# Residue replacements in a minibinder against a Bacteroidales HU protein

The target was an HU family DNA-binding protein from Bacteroidales.

Target sequence: MHKHQLENELATSAKLPLSTAVKAIDGLIRIMKEKLAEGEEISIRGFGTLSVVNREERKGRNPQTGEEKTIPAHRSVKFRPSKEFKETLNN

Starting binder sequence: SEAERRERRRIAFLINALIFLRLIEDLEEEGEESLGEELADLRGYFAMFMFAAQKAAGDRDLARATLQSGLDAVEAAGDNPELIEFMRDVLANN

Structure prediction before any mutation:
Amino acid sequence: MHKHQLENELATSAKLPLSTAVKAIDGLIRIMKEKLAEGEEISIRGFGTLSVVNREERKGRNPQTGEEKTIPAHRSVKFRPSKEFKETLNN
Amino acid sequence: SEAERRERRRIAFLINALIFLRLIEDLEEEGEESLGEELADLRGYFAMFMFAAQKAAGDRDLARATLQSGLDAVEAAGDNPELIEFMRDVLANN
Repeated sequence: MHKHQLENELATSAKLPLSTAVKAIDGLIRIMKEKLAEGEEISIRGFGTLSVVNREERKGRNPQTGEEKTIPAHRSVKFRPSKEFKETLNN
Repeated sequence: SEAERRERRRIAFLINALIFLRLIEDLEEEGEESLGEELADLRGYFAMFMFAAQKAAGDRDLARATLQSGLDAVEAAGDNPELIEFMRDVLANN
């Protein structure tokens, strides 16, 4: 699914002009990234929690070439699904 | 009404799918091959939200295919057994 197709579907479903829907999503992503960079967790009610976790230096693998590389220590975004989301997916 | 509640839930699933799609694109734009495991996890989360949206729209076959594709990506990375177990459970129950 391409981003543009998904944006169109959201705009149609929400009965918004496409440009309005895209601006809203862009703003939301910007705010979410700012808060995560500050170390805050973002709770998405009914779905789960986004947080930043510290990943240790380790070996990784390029899935296309199989080439092994050292992955430096870094911060990464993690999503933890809520119980409600798990129930929704199984009903 | 029930139809209105279902449509609001579907819209919420689409919003969350877009969030994860945007996170995937940003990580891909960095171009760092060594972040493949994080990218696979994000694809898994994207697939779960798309699955939910497609299922809510009544597209069960498409939803299952989407979830399977996300599961394949997470399994190929091999570093997130908790997410793998979760996605397998959802697929088995749908």

All structures and effects on binding described here were computational predictions, not measurements.

## Trial 1: Positions 25 and 38

Replacing binder Glu25 with Ala and Glu38 with Leu was predicted to be strongly deleterious relative to the parent (the best design so far, here the starting one). Ala25 lost the salt bridge to target Lys3, while Leu38 exchanged a hydrogen bond to target His74 for nonpolar contact with Val77. The two effects could not be separated.

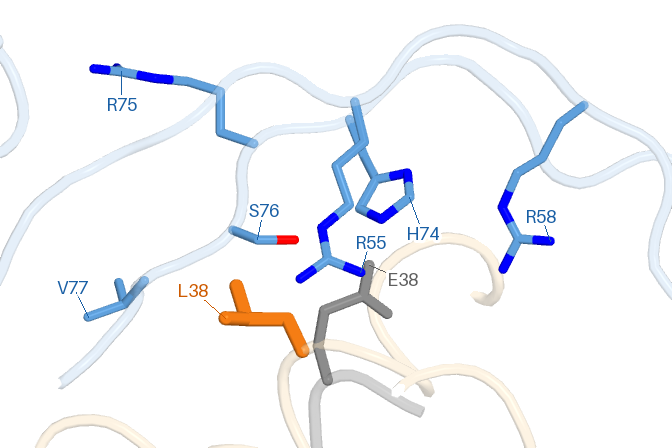
Glu38 to Leu near target His74 and Val77, with the old side chain gray, the new one orange and target residues blue. These views use one predicted model apiece and draw its polar contacts as dashes; the description keeps to bonds found in a majority of the models.

## Trial 2: Positions 33, 49 and 55

With Glu33 to Gln, Phe49 to Met and Lys55 to Leu, the binder was expected to be much weaker. In the parent's second helix, Glu33 paired with target Lys69, Phe49 lay against target Phe47, Phe79 and Phe85, and Lys55 hydrogen-bonded to the target's backbone at Leu89 and Asn91. The variant could not be placed reliably, perhaps because a charge, an aromatic ring and a hydrogen-bond donor were removed together.

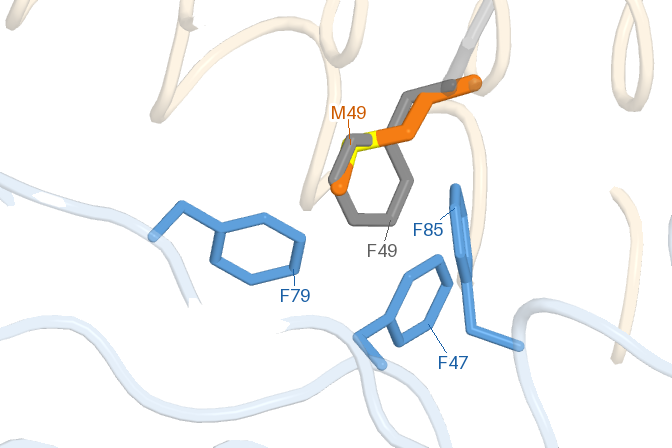
Phe49 to Met, with target Phe47, Phe79 and Phe85.

## Trial 3: Position 13

Phe13 to Tyr, in the first helix, was predicted to be neutral. The ring stayed against target Phe47 but lost contact with Thr88, suggesting that a hydroxyl was tolerated without adding anything useful. The parent was kept.

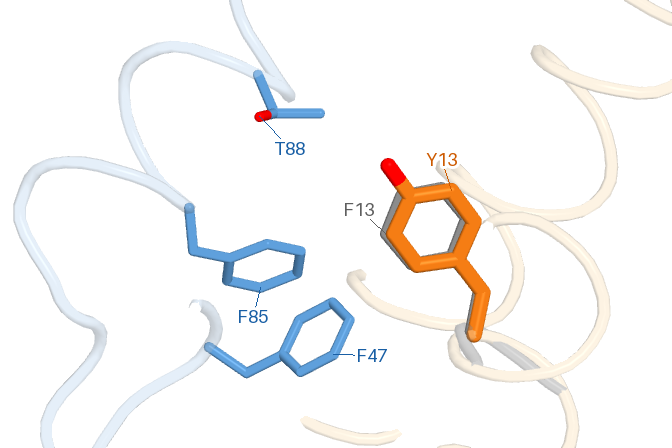
Phe13 to Tyr, with target Phe47, Phe85 and Thr88.

## Trial 4: Positions 38 and 52

A variant carrying Glu38 to Asp and Ala52 to Asp was predicted to bind far more weakly. Its position on the target was uncertain. The shorter Asp38 may have fallen short of Glu38's partner, target His74, and Asp52 may have placed an unpaired charge where alanine had grazed the target's nonpolar Leu89.

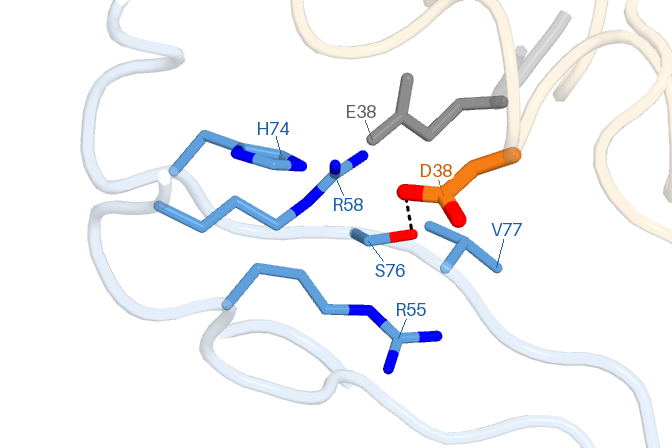
Glu38 to Asp, with target Arg55, His74 and Ser76.

## Trial 5: Positions 15 and 48

Ile15 to Val and Met48 to Gln were together predicted to be beneficial, and this variant became the parent. Val15 still met target Leu10, and Gln48 still rested against target Phe85 and Leu89, so these contacts did not explain the gain. Elsewhere, binder Phe13 and Tyr45 reached target Phe85 and Pro81, respectively, possibly reflecting a small adjustment in fit.

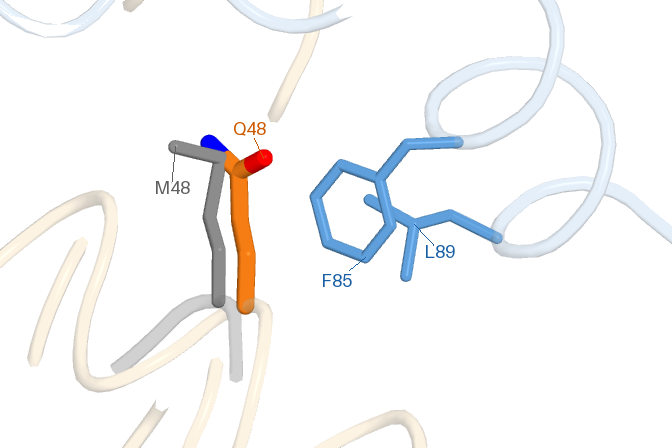
Met48 to Gln, with target Phe85 and Leu89.

## Trial 6: Positions 15, 18 and 37

Combining Val15 to Ala, Leu18 to Arg and Glu37 to Asn was predicted to be very harmful. No dependable binding arrangement emerged. Arg18 brought a long, charged side chain to where leucine had fitted against target Leu6, Glu7 and Ile25, and Ala15 offered less surface to target Leu10. Disruption of this largely nonpolar patch was a plausible cause, as Glu37 had only brushed target Arg58.

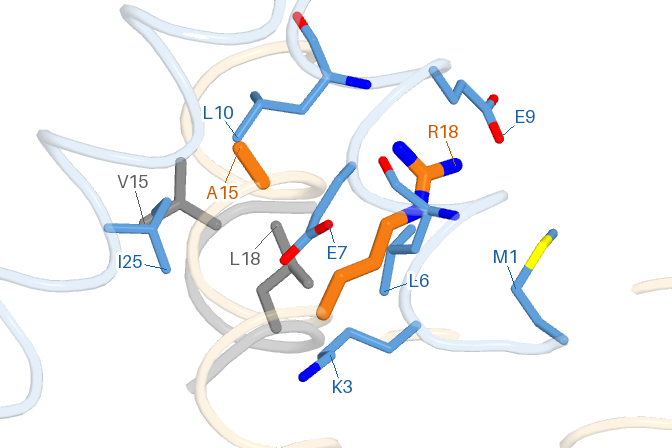
Leu18 to Arg and Val15 to Ala, laid onto the parent's pose, with target Leu6, Glu7, Leu10 and Ile25.

## Trial 7: Position 9

Arg9 to Phe gave what was expected to be a weaker binder. In this parent, Arg9 hydrogen-bonded to target Thr88. Phenylalanine could not donate that bond and found no lasting partner, which probably contributed to the decline.

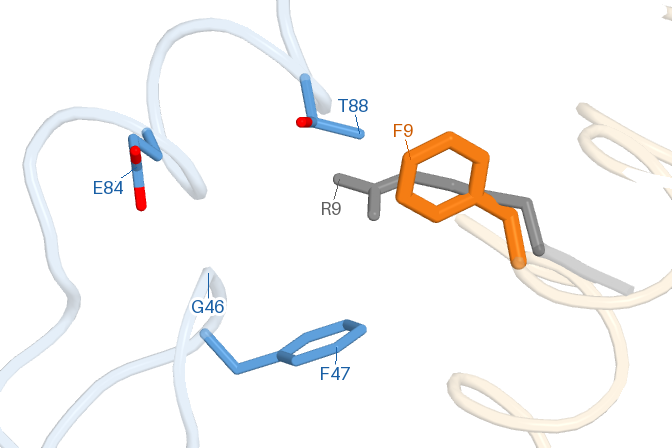
Arg9 to Phe, with target Phe47, Glu84 and Thr88.

## Trial 8: Positions 15, 35 and 37

With Val15 returned to Ile, Leu35 changed to His and Glu37 to Pro, the design was predicted to bind more tightly and became the parent. Ile15 kept the contact with target Leu10. Unlike Leu35, which had no persistent partner, His35 lay against target Ser76 and hydrogen-bonded to it. Pro37 made no stable contact, but the backbones of binder Glu33 and Ser34 gained hydrogen bonds to target Arg58 and His74, respectively, and Glu33 paired with Lys69. The start of the second helix may thus have settled against the target's strands, although binder Glu38 lost its bonds to His74 and Ser76.

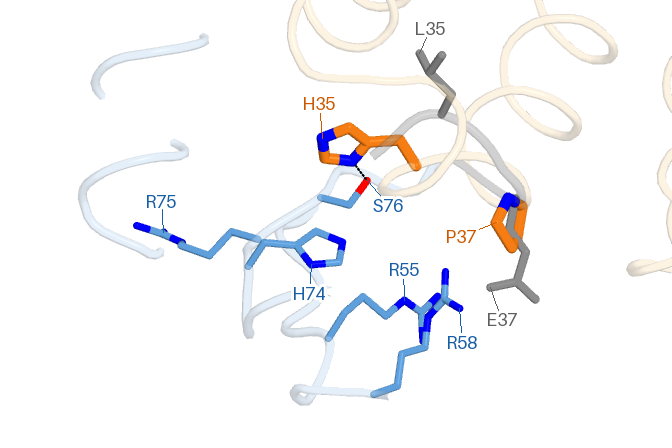
Leu35 to His and Glu37 to Pro, with target Arg58, His74 and Ser76.

## Trial 9: Position 25

Glu25 to Ser was predicted to be harmless, with no advantage over the parent, which was retained. The salt bridge to target Lys3 disappeared and therefore seemed dispensable. This pointed to Leu38 as the likelier problem in trial 1, although the parent and the substitute at position 25 differed.

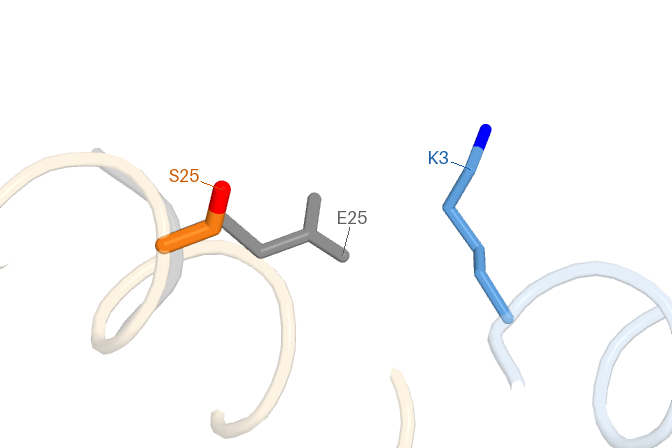
Glu25 to Ser, with target Lys3.

## Trial 10: Positions 35 and 82

His35 to Lys with Glu82 to Asp was predicted to be deleterious. Lys35 gave up the contact with target Ser76, and the neighboring backbone bonds to target Arg58 and His74 also vanished. Neither residue at binder position 82 engaged the target consistently, making position 35 the more probable cause. A flexible, positive side chain may have suited these basic strands poorly.

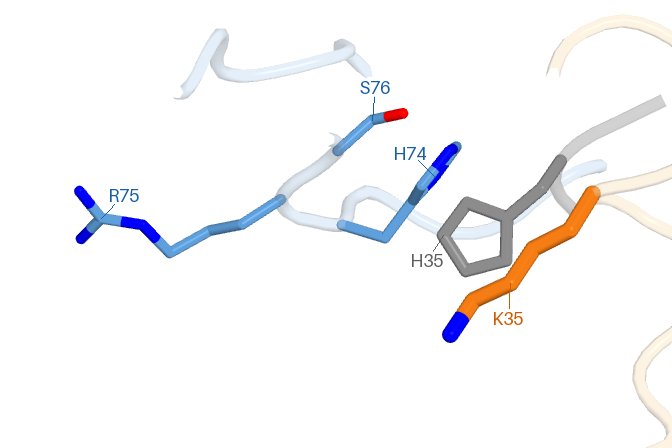
His35 to Lys, with target His74, Arg75 and Ser76.

## Trial 11: Positions 18, 26 and 89

Weaker binding was predicted for Leu18 to Phe, Asp26 to Glu and Asp89 to Glu together. Phe18 kept leucine's partners, target Leu6, Glu7, Leu10 and Ile25. Glu26 preserved the salt bridge to target Lys33, and position 89 remained marginal to target Asn90. Binder Met50 lost contact with target Leu6, but the contacts gave no clear explanation.

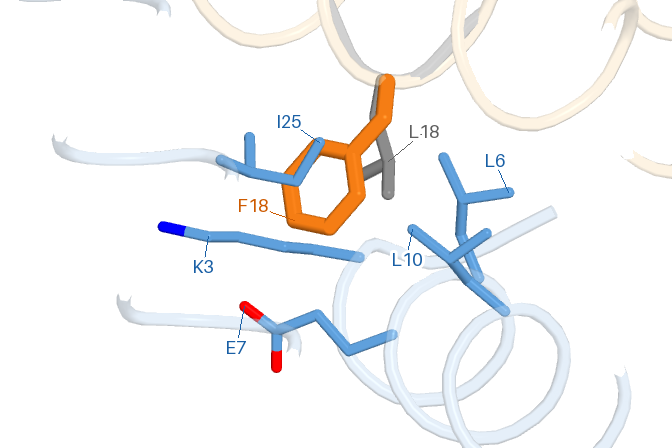
Leu18 to Phe, with target Leu6, Glu7, Leu10 and Ile25.

## Trial 12: Positions 37, 86 and 94

Pro37 to Glu, Phe86 to Leu and Asn94 to Gln were jointly predicted to be harmful. Glu37 formed a salt bridge with target Arg58, but the backbone bonds from binder residues 33 and 34 were lost. Near the binder's C-terminus, the smaller Leu86 retained target Lys86 but no longer reached Leu89, and Gln94 lacked asparagine's hydrogen bond to the Leu89 backbone. These losses apparently outweighed the new charge pair.

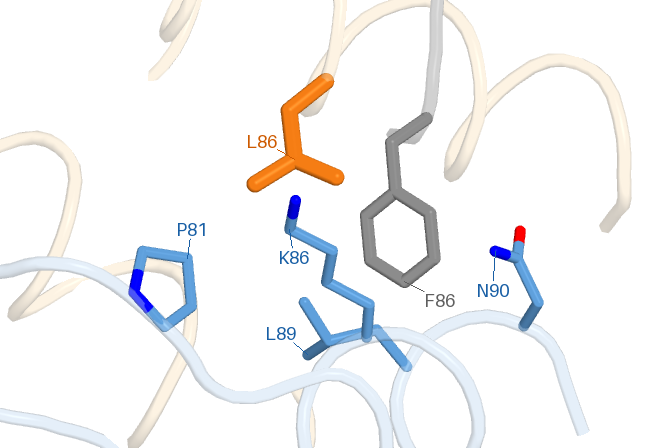
Phe86 to Leu, with target Lys86 and Leu89.

## Trial 13: Position 15

With Ile15 to Tyr alone, the design was predicted to bind more weakly. Tyrosine made only glancing contact with target Leu10, while binder Ile19 and Met50 lost target Leu28 and Leu6, respectively. The large ring probably fitted poorly at a site that had accommodated both isoleucine and valine.

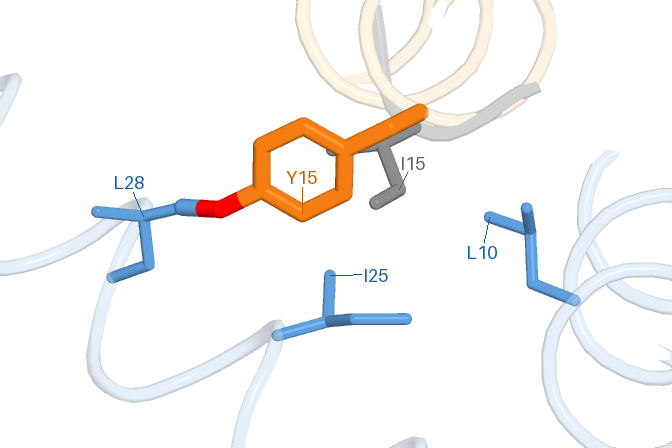
Ile15 to Tyr, with target Leu10, Ile25 and Leu28.

## Trial 14: Position 20

Phe20 to Leu was predicted to be helpful, and it was carried into the new parent. Phenylalanine had contacted target Phe79, whereas leucine reached both Phe79 and Phe47. Binder Ile19 also gained Phe47 and binder Ala52 gained Phe85, although binder Phe13 lost target Phe47 and Thr88. The smaller side chain may have let the first helix nest more closely among the target's aromatic rings.

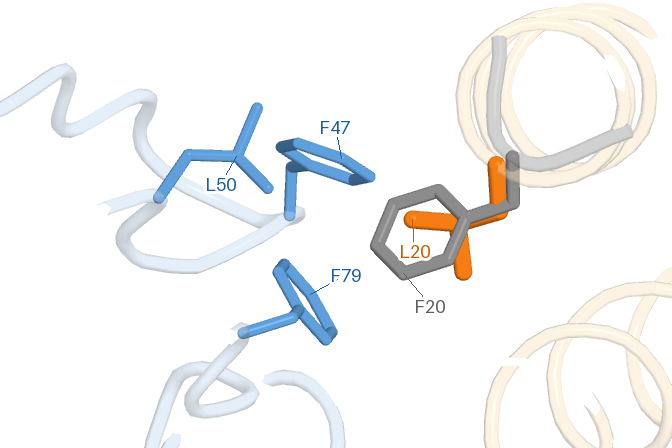
Phe20 to Leu, with target Phe47, Leu50 and Phe79.

## Trial 15: Positions 34, 45 and 90

The combination of Ser34 to Asp, Tyr45 to Val and Val90 to Leu was expected to make a weaker binder. Asp34 kept the backbone bond to target His74 but no longer packed against it. Val45 still met target Phe79 and Pro81, presumably with less surface. Leu90 stayed on target Leu89, whose backbone lost its bond to binder Asn94 but gained one from Lys55. No single replacement could be blamed.

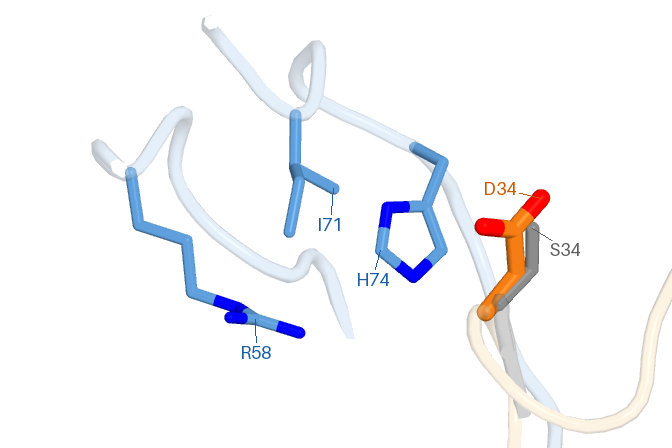
Ser34 to Asp, with target Arg58, Ile71 and His74.

## Trial 16: Positions 86 and 90

Replacing both Phe86 and Val90 with Trp was predicted to be neutral, so the parent stood. Trp86 kept target Leu89 and traded contact with Lys86 for a hydrogen bond to Asn90. Trp90 lost valine's contact with Leu89, and binder Asn94 lost its bond to that residue's backbone. Gains and losses may have cancelled.

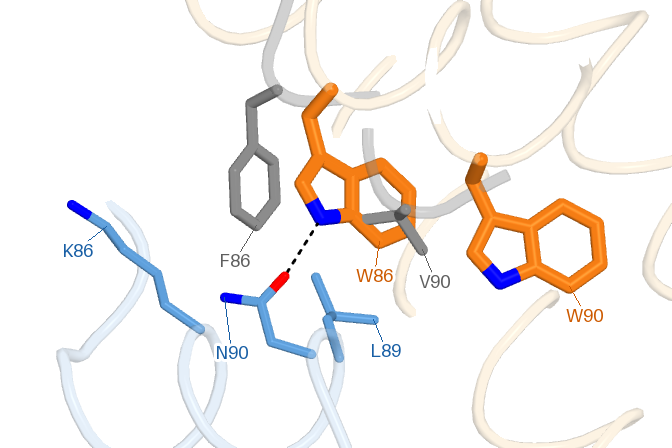
Phe86 to Trp and Val90 to Trp, with target Lys86, Leu89 and Asn90.

## Trial 17: Positions 18, 25 and 86

Leu18 to Met, Glu25 to Leu and Phe86 to Trp were collectively predicted to be harmless but were not adopted. Met18 kept target Leu6, Glu7 and Ile25 and added Leu10, which binder Ile15 lost. Leu25 touched target Lys3 without a salt bridge, again suggesting that this charge pair mattered little. Trp86 extended its contacts to target Pro81 and Phe85, with no net benefit to the variant.

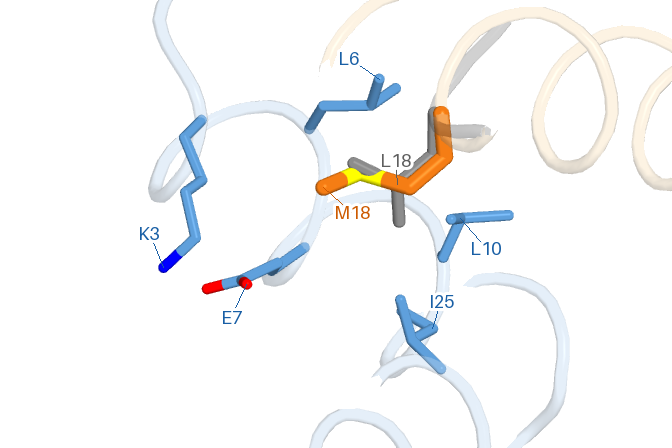
Leu18 to Met, with target Leu6, Glu7, Leu10 and Ile25.

## The best design and what the target favored

The best design arose in trial 14 and was expected to be a much stronger binder than the starting one. It carried Phe20 to Leu, Leu35 to His, Glu37 to Pro and Met48 to Gln, and its interface was modelled with confidence.

Final binder sequence: SEAERRERRRIAFLINALILLRLIEDLEEEGEESHGPELADLRGYFAQFMFAAQKAAGDRDLARATLQSGLDAVEAAGDNPELIEFMRDVLANN

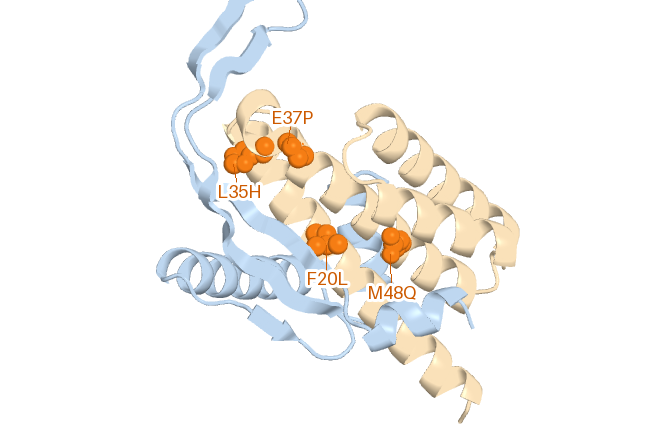
The final complex, with the target pale blue, the binder pale orange and side chains differing from the start as orange spheres.

The predictions favored moderately sized nonpolar side chains along the binder's first helix: Ile15 against target Leu10, Leu18 against Leu6 and Ile25, and Ile19 and Leu20 against Phe47. Larger aromatic rings were less suitable at positions 15 and 20. The best design kept aromatics at binder positions 45, 49 and 86, covering target Phe79, Pro81, Phe85 and Leu89, although these were only varied alongside other replacements.

Against the target's basic strands, the predictions favored polar contacts: His35 with target Ser76, Glu38 with Arg55 and Ser76, and the backbone of binder residues 33 and 34, near Pro37, with Arg58 and His74. The salt bridge from binder Glu25 appeared optional. The combinations most to be avoided put charge beside nonpolar target residues (binder positions 18 and 52), replaced Glu38, or removed Glu33, Phe49 and Lys55 together.